The target was a YadA-like family protein from Providencia stuartii, possibly a single domain of the full protein.

Its sequence: MEDIYRELEPKMSEIDKNTQQAISHNNLHIYDKIDLADKKYHKKHSENVKKLTVLREDFNKAQSENTAHFSQMEKKISKTTKQAYSGIASVAAMSNIPYAMNTRFSLGAGLGNYRNGNAVAVGAQYQIKENVNLRSSVSWNNSDSAVVGAGVAISW

The site lay mainly on the target's β-strands, a largely nonpolar surface that included F105, L107, A109, L111, V120, V122, V138 and W140, along with polar residues such as R104 and S136.

The starting design, a 93-residue minibinder: QHSISFNPTGETNNPELSPLAYEIFALVIAIIESDDLEEIRRLLKRLIEKVDEIIEKLDDDDDNEQIKSGLRIFKEILEEMLEEVEEEIKKQQ

A model of the two together, with the target as the first chain:
């Protein structure tokens, strides 16, 4: 080889070697950063899955409890509605007892119905004086409840 | 519903009161239909006993106290009625 090429060849070879080593070092560093970023994202993903799982379980529990509470409220409303209809039926039964006029004693019975409410009633009236009457009645209905009433009247 | 009924099942109230209510109603009807003072006397005594039984079975709370008071007034009227029936029987002897 010519003298110039003998001097330049070792220097060109050294530059190429240094360049190859710098590229390899940068590539390893880049891959290490990618690996660390990947591990960090996998850790965060696992944490998020656990949090979402707990949140889903809490939501399902709350929804189940709310559904049960709504069902209980519907039953209470239905029961209260029937109790109200039964009470109206009781008053109807008591109101329709045909007490006799101008007698010392009157004893009677009545029936009442309102929607799905049913009731029976009995009542008694006592003429304390010609112008003073005392009355008491009791009704029992299909909600297993009782309604009572009493009254006194003075006439002139 | 087209019938008069008491339904004791599934209720929180005392279910034994429904049979007593039917007995009271039937006793009043029987008294109204009777023309025999001796029968009316016997029926009135039974009616008073059944009203007492209801008063005894009701728990001591504020809601039941109003019911008991009304039933006691009803019972007092029945007792006065019974006295009148007994006096009338004595007059016919």
């Amino acid at each position: 080889m010519e003298d110039i090429y003998r001097e330049l060849e070792p220097k060109m070879s050294e530059i190429d070697k240094n360049t190859q080593q710098a590229i390899s070092h940068n590539n390893l560093h880049i891959y290490d950063k990618i690996d660390l970023a990947d591990k960090k994202y996998h850790k965060k993903h696992s944490e998020n899955v656990k949090k979402l799982t707990v949140l889903r379980e809490d939501f399902n529990k709350a929804q189940s409890e709310n559904t049960a509470h709504f069902s209980q409220m519907e039953k209470k409303i239905s029961k209260t509605t029937k109790q109200a209809y039964s009470g109206i039926a009781s008053v109807a039964a008591m109101s329709n007892i045909p007490y006799a006029m101008n007698t010392r004693f009157s004893l009677g019975a009545g029936l009442g119905n309102y929607r799905n409410g049913n009731a029976v009633a009995v009542g008694a009236q006592y003429q304390i004086k010609e112008n003073v009457n005392l009355r008491s009645s009791v009704s029992w209905n299909n909600s297993d409840s009782a309604v009572v009433g009493a009254g006194v009247a003075i006439s002139w | 519903q087209h019938s008069i009924s008491f339904n004791p099942t599934g209720e929180t109230n005392n279910p034994e009161l429904s049979p007593l209510a039917y007995e009271i109603f039937a006793l009043v009807i029987a008294i109204i239909e009777s023309d025999d003072l001796e029968e009316i006397r016997r029926l009135l005594k039974r009616l008073i006993e059944k009203v007492d039984e209801i008063i005894e079975k009701l728990d001591d709370d504020d809601d039941n106290e109003q019911i008991k008071s009304g039933l006691r007034i009803f019972k007092e009227i029945l007792e006065e009625m019974l006295e009148e029936v007994e006096e009338e029987i004595k007059k016919q002897q």

This binder met the strands chiefly through helix 2 and helix 4; any residue numbered above 100 belongs to the target. All structures and effects on binding came from computation, not experiment. Each mutant was built on, and compared with, the best design so far, called the reference.

Introduced into the starting design, G70N produced no net change in predicted binding. This helix 4 position donated or accepted its hydrogen bond with the target's S136 through the backbone, so asparagine could keep it while also reaching V148. There was apparently room for a side chain, but little reward, and glycine stayed.

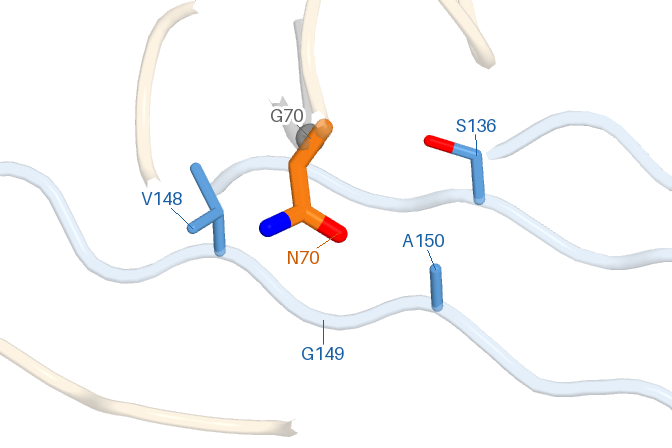
G70N beside the target's S136 and V148, with the old side chain gray, the new one orange and target residues blue. The close-ups each come from a single predicted structure, whose polar contacts are dashed; the text follows the consensus of the predictions, so the two can differ.

With F25Y, the binder likely ranked alongside the reference. In helix 2, phenylalanine lay against the target's A109, L111 and V120. Tyrosine traded L111 for V122, which the binder's I24 stopped touching. The patch seemed to accept either aromatic ring, and F25 was retained.

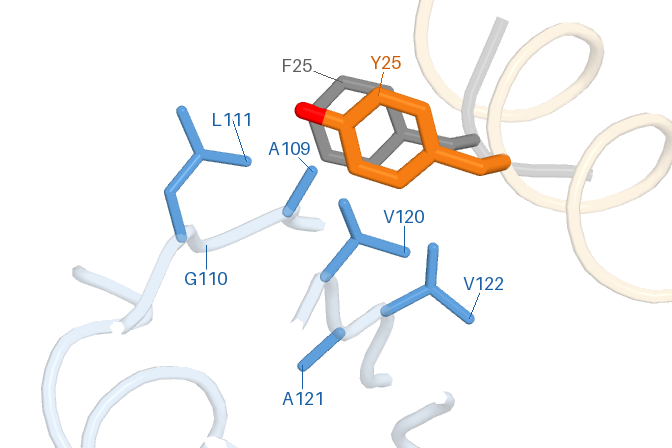
F25Y with the target's A109, L111, V120 and V122.

Introducing Q66G, L71M, I77W and E84W, all in helix 4, lowered predicted binding. Glycine gave up a faint contact with V148, and methionine kept leucine's contact with V138. Tryptophan at 77 exchanged Y126 for S136, while tryptophan at 84 stayed against F105 but could not form the salt bridge to R104. The binder shifted, and its G70 lost the hydrogen bond to S136. Added bulk or lost charge may have been responsible, and the set was dropped.

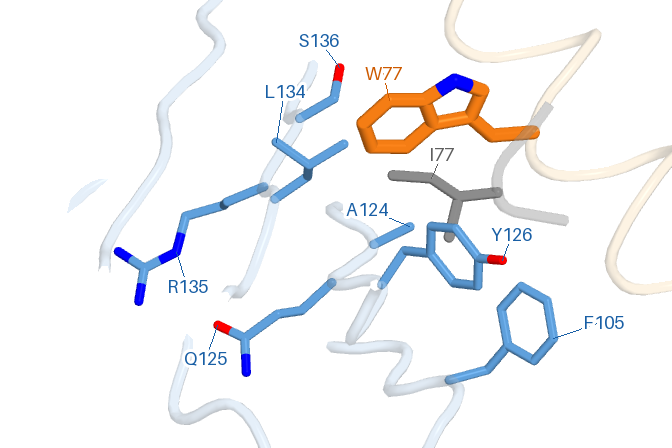
I77W among the target's A124, Y126, L134, R135 and S136.

The computed affinity conferred by Q1F about equalled that of the reference. Neither residue made lasting contact with the target from the binder's N-terminal loop, so the ring presumably had nothing to bury itself against. Q1 remained.

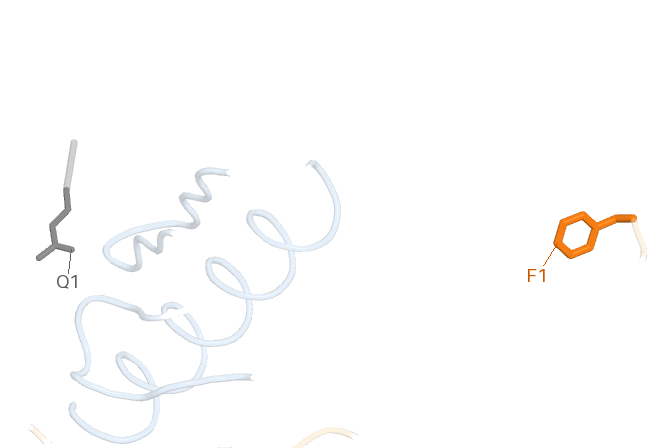
Q1F, with the old binder laid onto the new pose and no target residue near enough to draw.

Introduced into the reference, I32V made no net difference to predicted binding. Isoleucine in helix 2 rested on the target's G108, whereas the shorter valine only grazed L107 in a shifted pose. That contact seemed to contribute little, but with nothing gained, I32 stayed.

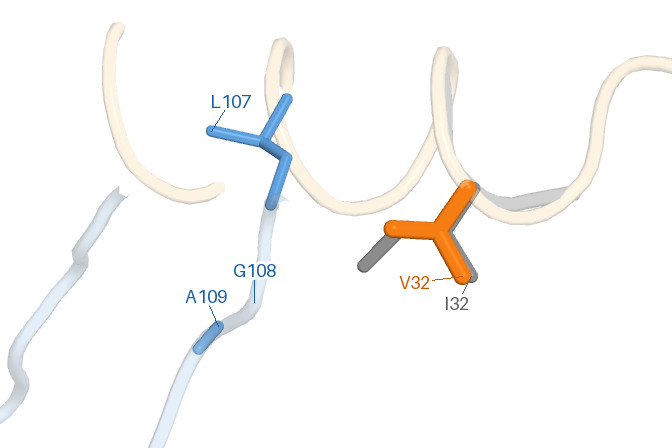
I32V near the target's L107, G108 and A109.

With Q1Y, the binder was predicted to rank level with the reference. Tyrosine, like glutamine, found no stable partner. The pose moved and the binder's F6 reached the target's N118, without evident benefit, so the replacement was not kept.

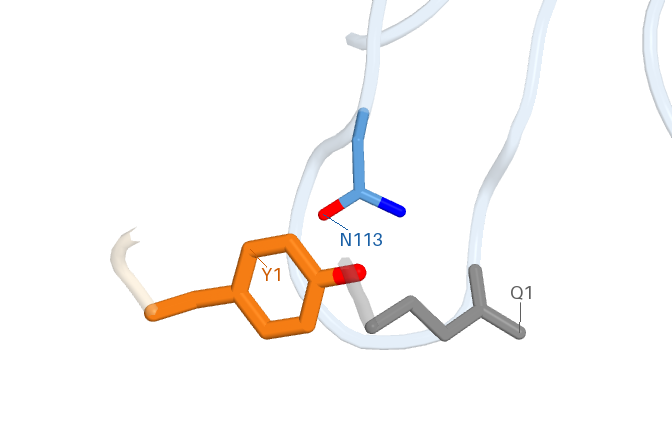
Q1Y near the target's N113, with the old binder laid onto the new pose.

Introducing F25Y, Q66F, F74M and E84Q together reduced modelled binding. Tyrosine added V122 to the contacts at 25, and phenylalanine at 66 made no steady contact. In helix 4, F74 had covered the target's V122, G123, A124 and S136; methionine kept V122 and S136 but moved toward S137 and V138, and the backbone hydrogen bond to S136 disappeared. Neutral glutamine at 84 lost the salt bridge to R104. Since F25Y alone had been tolerated, the changes at 74 and 84 were the likelier causes. None was carried forward.

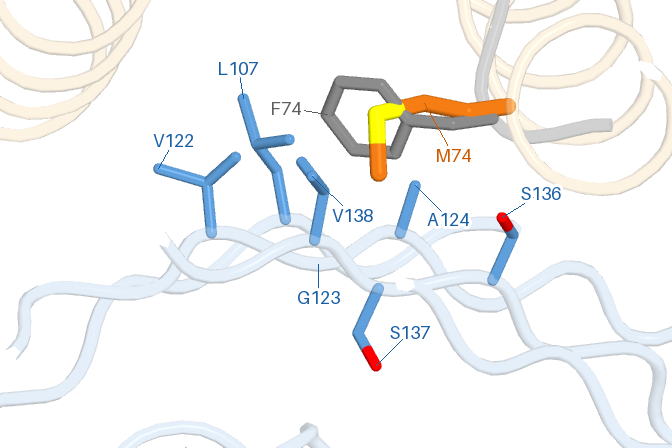
F74M with the target's V122, G123, A124, S136, S137 and V138.

The predicted affinity conferred by I54S exceeded that of the reference. Isoleucine in helix 3 had leaned on the target's W140, which the small, polar serine scarcely reached. The binder repositioned, its I77 gaining S136 and its E84 lying closer along R104, while its I67 left V148. Removing bulk may have let helix 4 seat better, although the contacts alone did not establish that. This mutant became the reference.

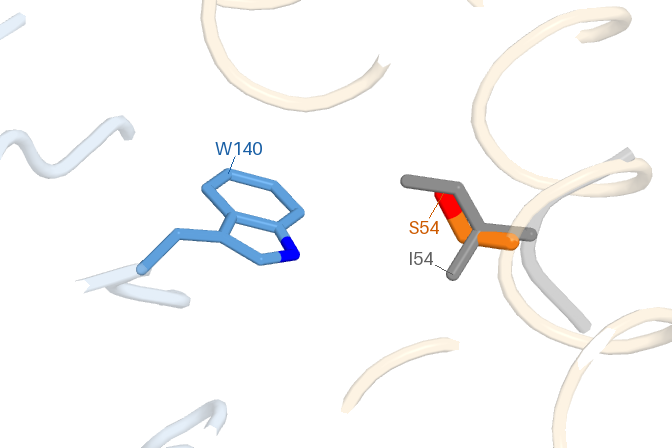
I54S beside the target's W140.

Introduced into this new reference, L71F produced no net change in computed binding. Leucine in helix 4 touched the target's V138, and the larger ring extended to W140, A146 and V148. However, the binder's G70 and I77 lost their interactions with S136. The gains and losses may have cancelled, and L71 stayed.

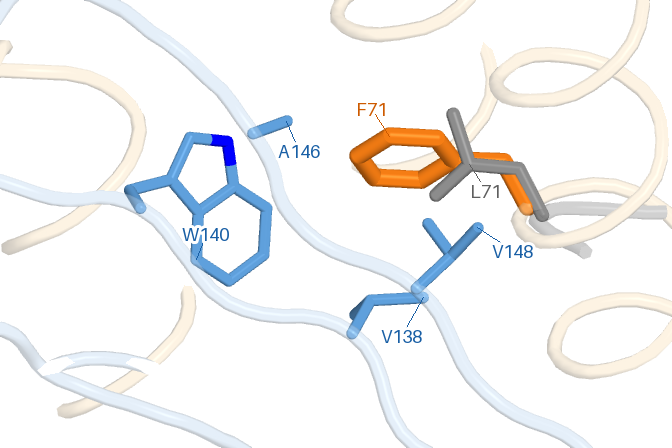
L71F with the target's V138, W140, A146 and V148.

With F25I, the binder likely ranked below the reference. Isoleucine held on to the target's V120 but lost A109 and L111, and the new contacts that I77 and E84 had made after I54S also went. Because tyrosine had been tolerated here, the patch probably needed the reach of a flat ring, beyond mere hydrophobicity. F25 was kept.

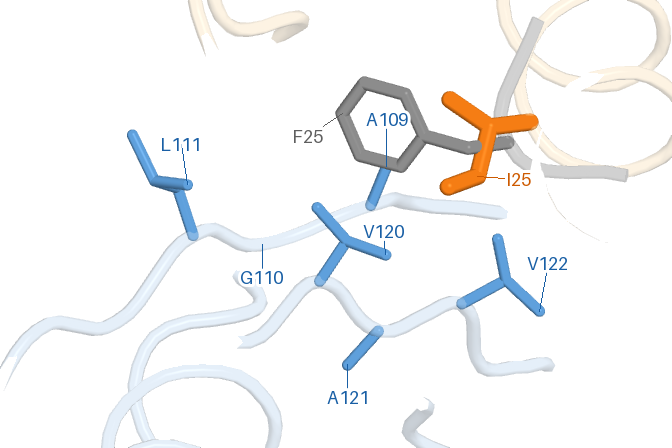
F25I with the target's A109, L111 and V120.

Introducing G10A, T12V, Y22R and I24Q raised predicted binding. Positions 10 and 12 in helix 1 and 22 in helix 2 had no persistent target contact before or after. Glutamine at 24 released V122 but remained against W140. Elsewhere, the binder's F6 met L111, and its E11 met L111 and V120. Alanine favors a helix more than glycine does and may have steadied this segment, but no replacement could be credited individually. All four entered the reference.

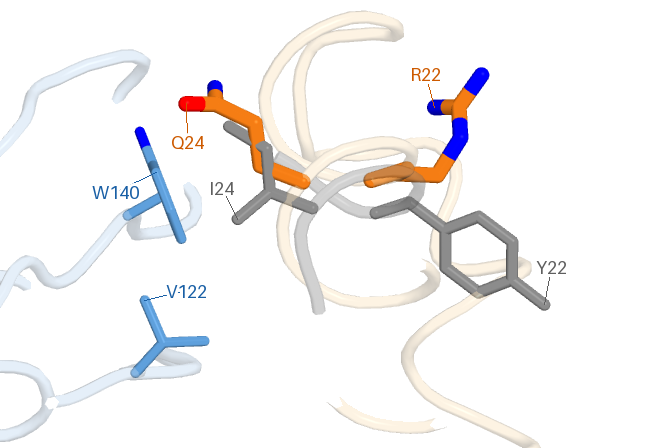
I24Q and Y22R, shown with the target's V122 and W140.

The modelled affinity conferred by F25I, tried again on this background, trailed that of the reference by a wide margin. Isoleucine again kept V120 and lost A109 and L111, and a new contact with W140 did not compensate. The binder's L17 also came away from V120. This strengthened the inference that position 25 needed a ring, and phenylalanine stayed.

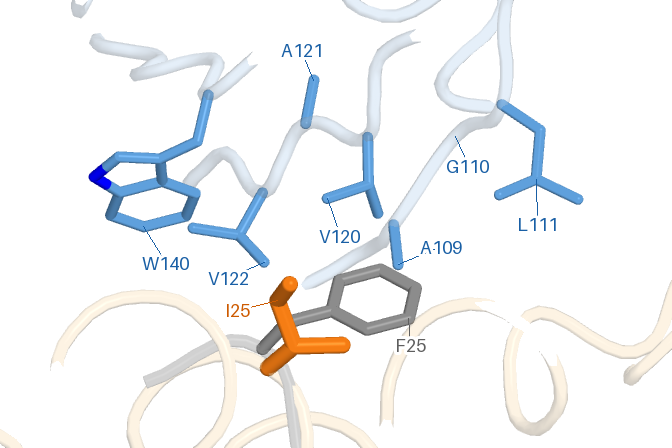
F25I with the target's A109, L111, V120 and W140.

Introduced into the reference, N7L, L17S, A21W and I77Y produced a large loss in predicted binding. Beforehand, N7 had brushed the target's L111, L17 had reached from a loop to V120 and N141, A21 had sat against W140, and I77 had nestled among A124, Y126, L134, R135 and S136. The mutant could not be placed reliably, so its contacts were unknown. Crowding at 21 or 77, or lost nonpolar surface at 17, were plausible causes. The set was discarded.

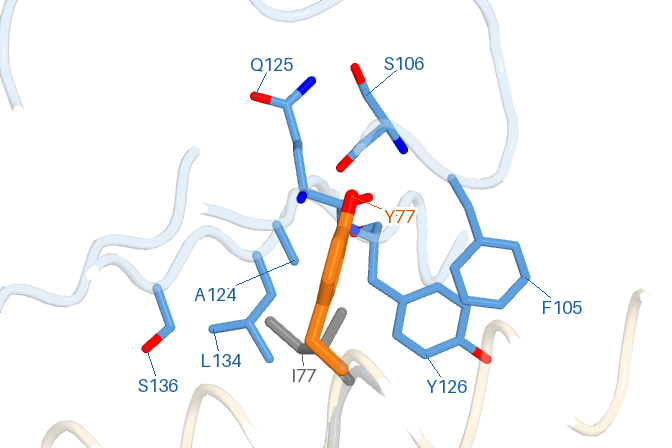
I77Y near the target's A124, Y126, L134 and S136, with the mutant laid onto the earlier design's pose.

With S3H, the binder likely ranked alongside the reference. Neither serine nor histidine engaged the target steadily from the N-terminal loop, which fitted the lack of effect. S3 was retained.

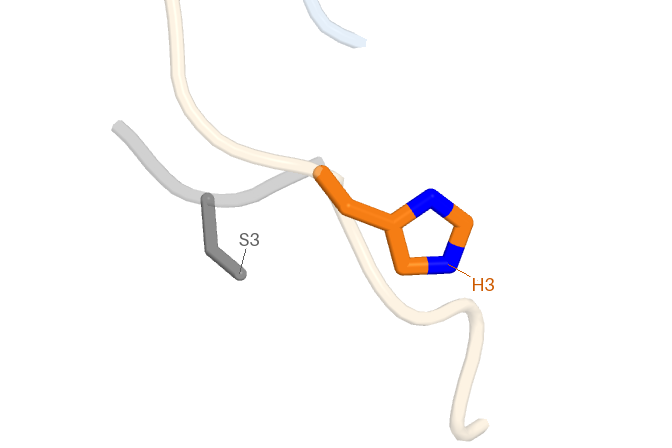
S3H, with the old binder laid onto the new pose and no target residue within drawing range.

Introducing N14F, L17F, F25Y and E84L weakened computed binding. Position 14 went from skimming the target's N118 to resting on V120, and phenylalanine at 17 added A119 and N142 to leucine's contacts. Tyrosine at 25 again swapped L111 for V122, while leucine at 84 kept F105 but lost the salt bridge to R104. The binder's E11 left L111 and V120, and its E16 lost a salt bridge to the target's K82. The extra nonpolar contact may not have repaid these losses, and the reference stood.

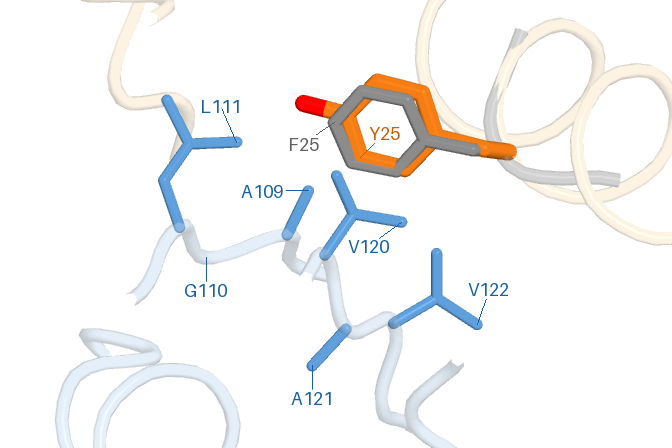
F25Y with the target's A109, L111, V120 and V122.

The predicted affinity conferred by H2R roughly matched that of the reference. Histidine had no regular partner, and the longer arginine just reached the target's N118. The binder's I4 gained N113, while its E16 lost a hydrogen bond to N142 and its E84 lay less closely along R104. These changes seemed to balance, and H2 stayed.

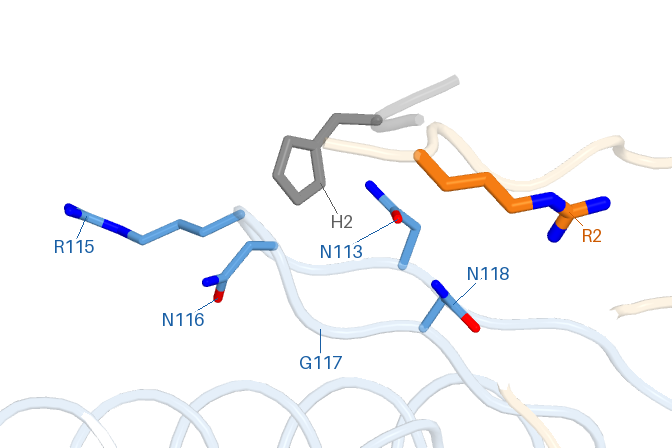
H2R near the target's N113, R115 and N118.

Introduced into the reference, E11D, L17M, F74Q and I77V produced a large drop in predicted binding. E11 had touched the target's L111 and V120, and L17 its V120 and N141, while F74 and I77 together had covered the strands from V122 to V138. No trustworthy pose emerged for the mutant. A polar amide at 74 and shorter side chains at 11 and 77 may have left nonpolar surface poorly covered, though their effects could not be separated. The set was rejected.

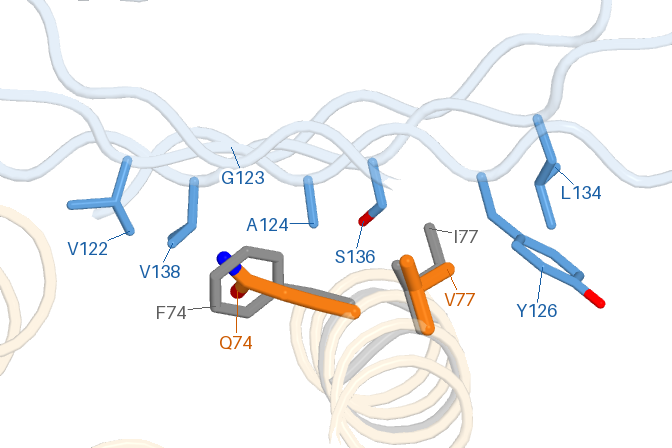
F74Q and I77V with the target's V122, A124, Y126, L134, S136 and V138.

The best design overall therefore carried G10A, T12V, Y22R, I24Q and I54S. It ranked far above the start in predicted binding, with a confidently modelled interface.

Its sequence: QHSISFNPTAEVNNPELSPLAREQFALVIAIIESDDLEEIRRLLKRLIEKVDESIEKLDDDDDNEQIKSGLRIFKEILEEMLEEVEEEIKKQQ

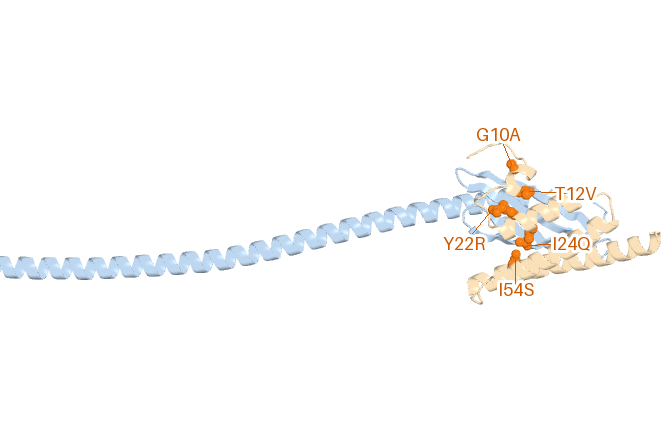
The final complex, with the target pale blue, the binder pale orange and side chains that differ from the start as orange spheres.

For this target, the predictions favored two helices laying nonpolar side chains across the strands. The clearest requirement was an aromatic ring at binder position 25, over A109, L111 and V120; tyrosine was tolerated there and isoleucine was not. In helix 4, they favored keeping F74 over V122 to A124, the medium-sized I77 between A124 and L134, and an acidic residue at 84 to pair with R104. Leucine at 17 and alanine at 21 also seemed worth preserving. Those five positions were changed only in combinations, all predicted to bind worse, so their individual importance remained an inference.

Near the target's W140, the predictions favored small, polar serine over isoleucine at binder position 54 and accommodated glutamine at 24. The replacements at positions 1 to 3 and the added bulk at 70 or 71 offered no computed gain. What the predictions argued against was removing the ring at 25 and, less certainly, resizing 77, replacing F74 or sacrificing the salt bridges for more hydrophobic surface.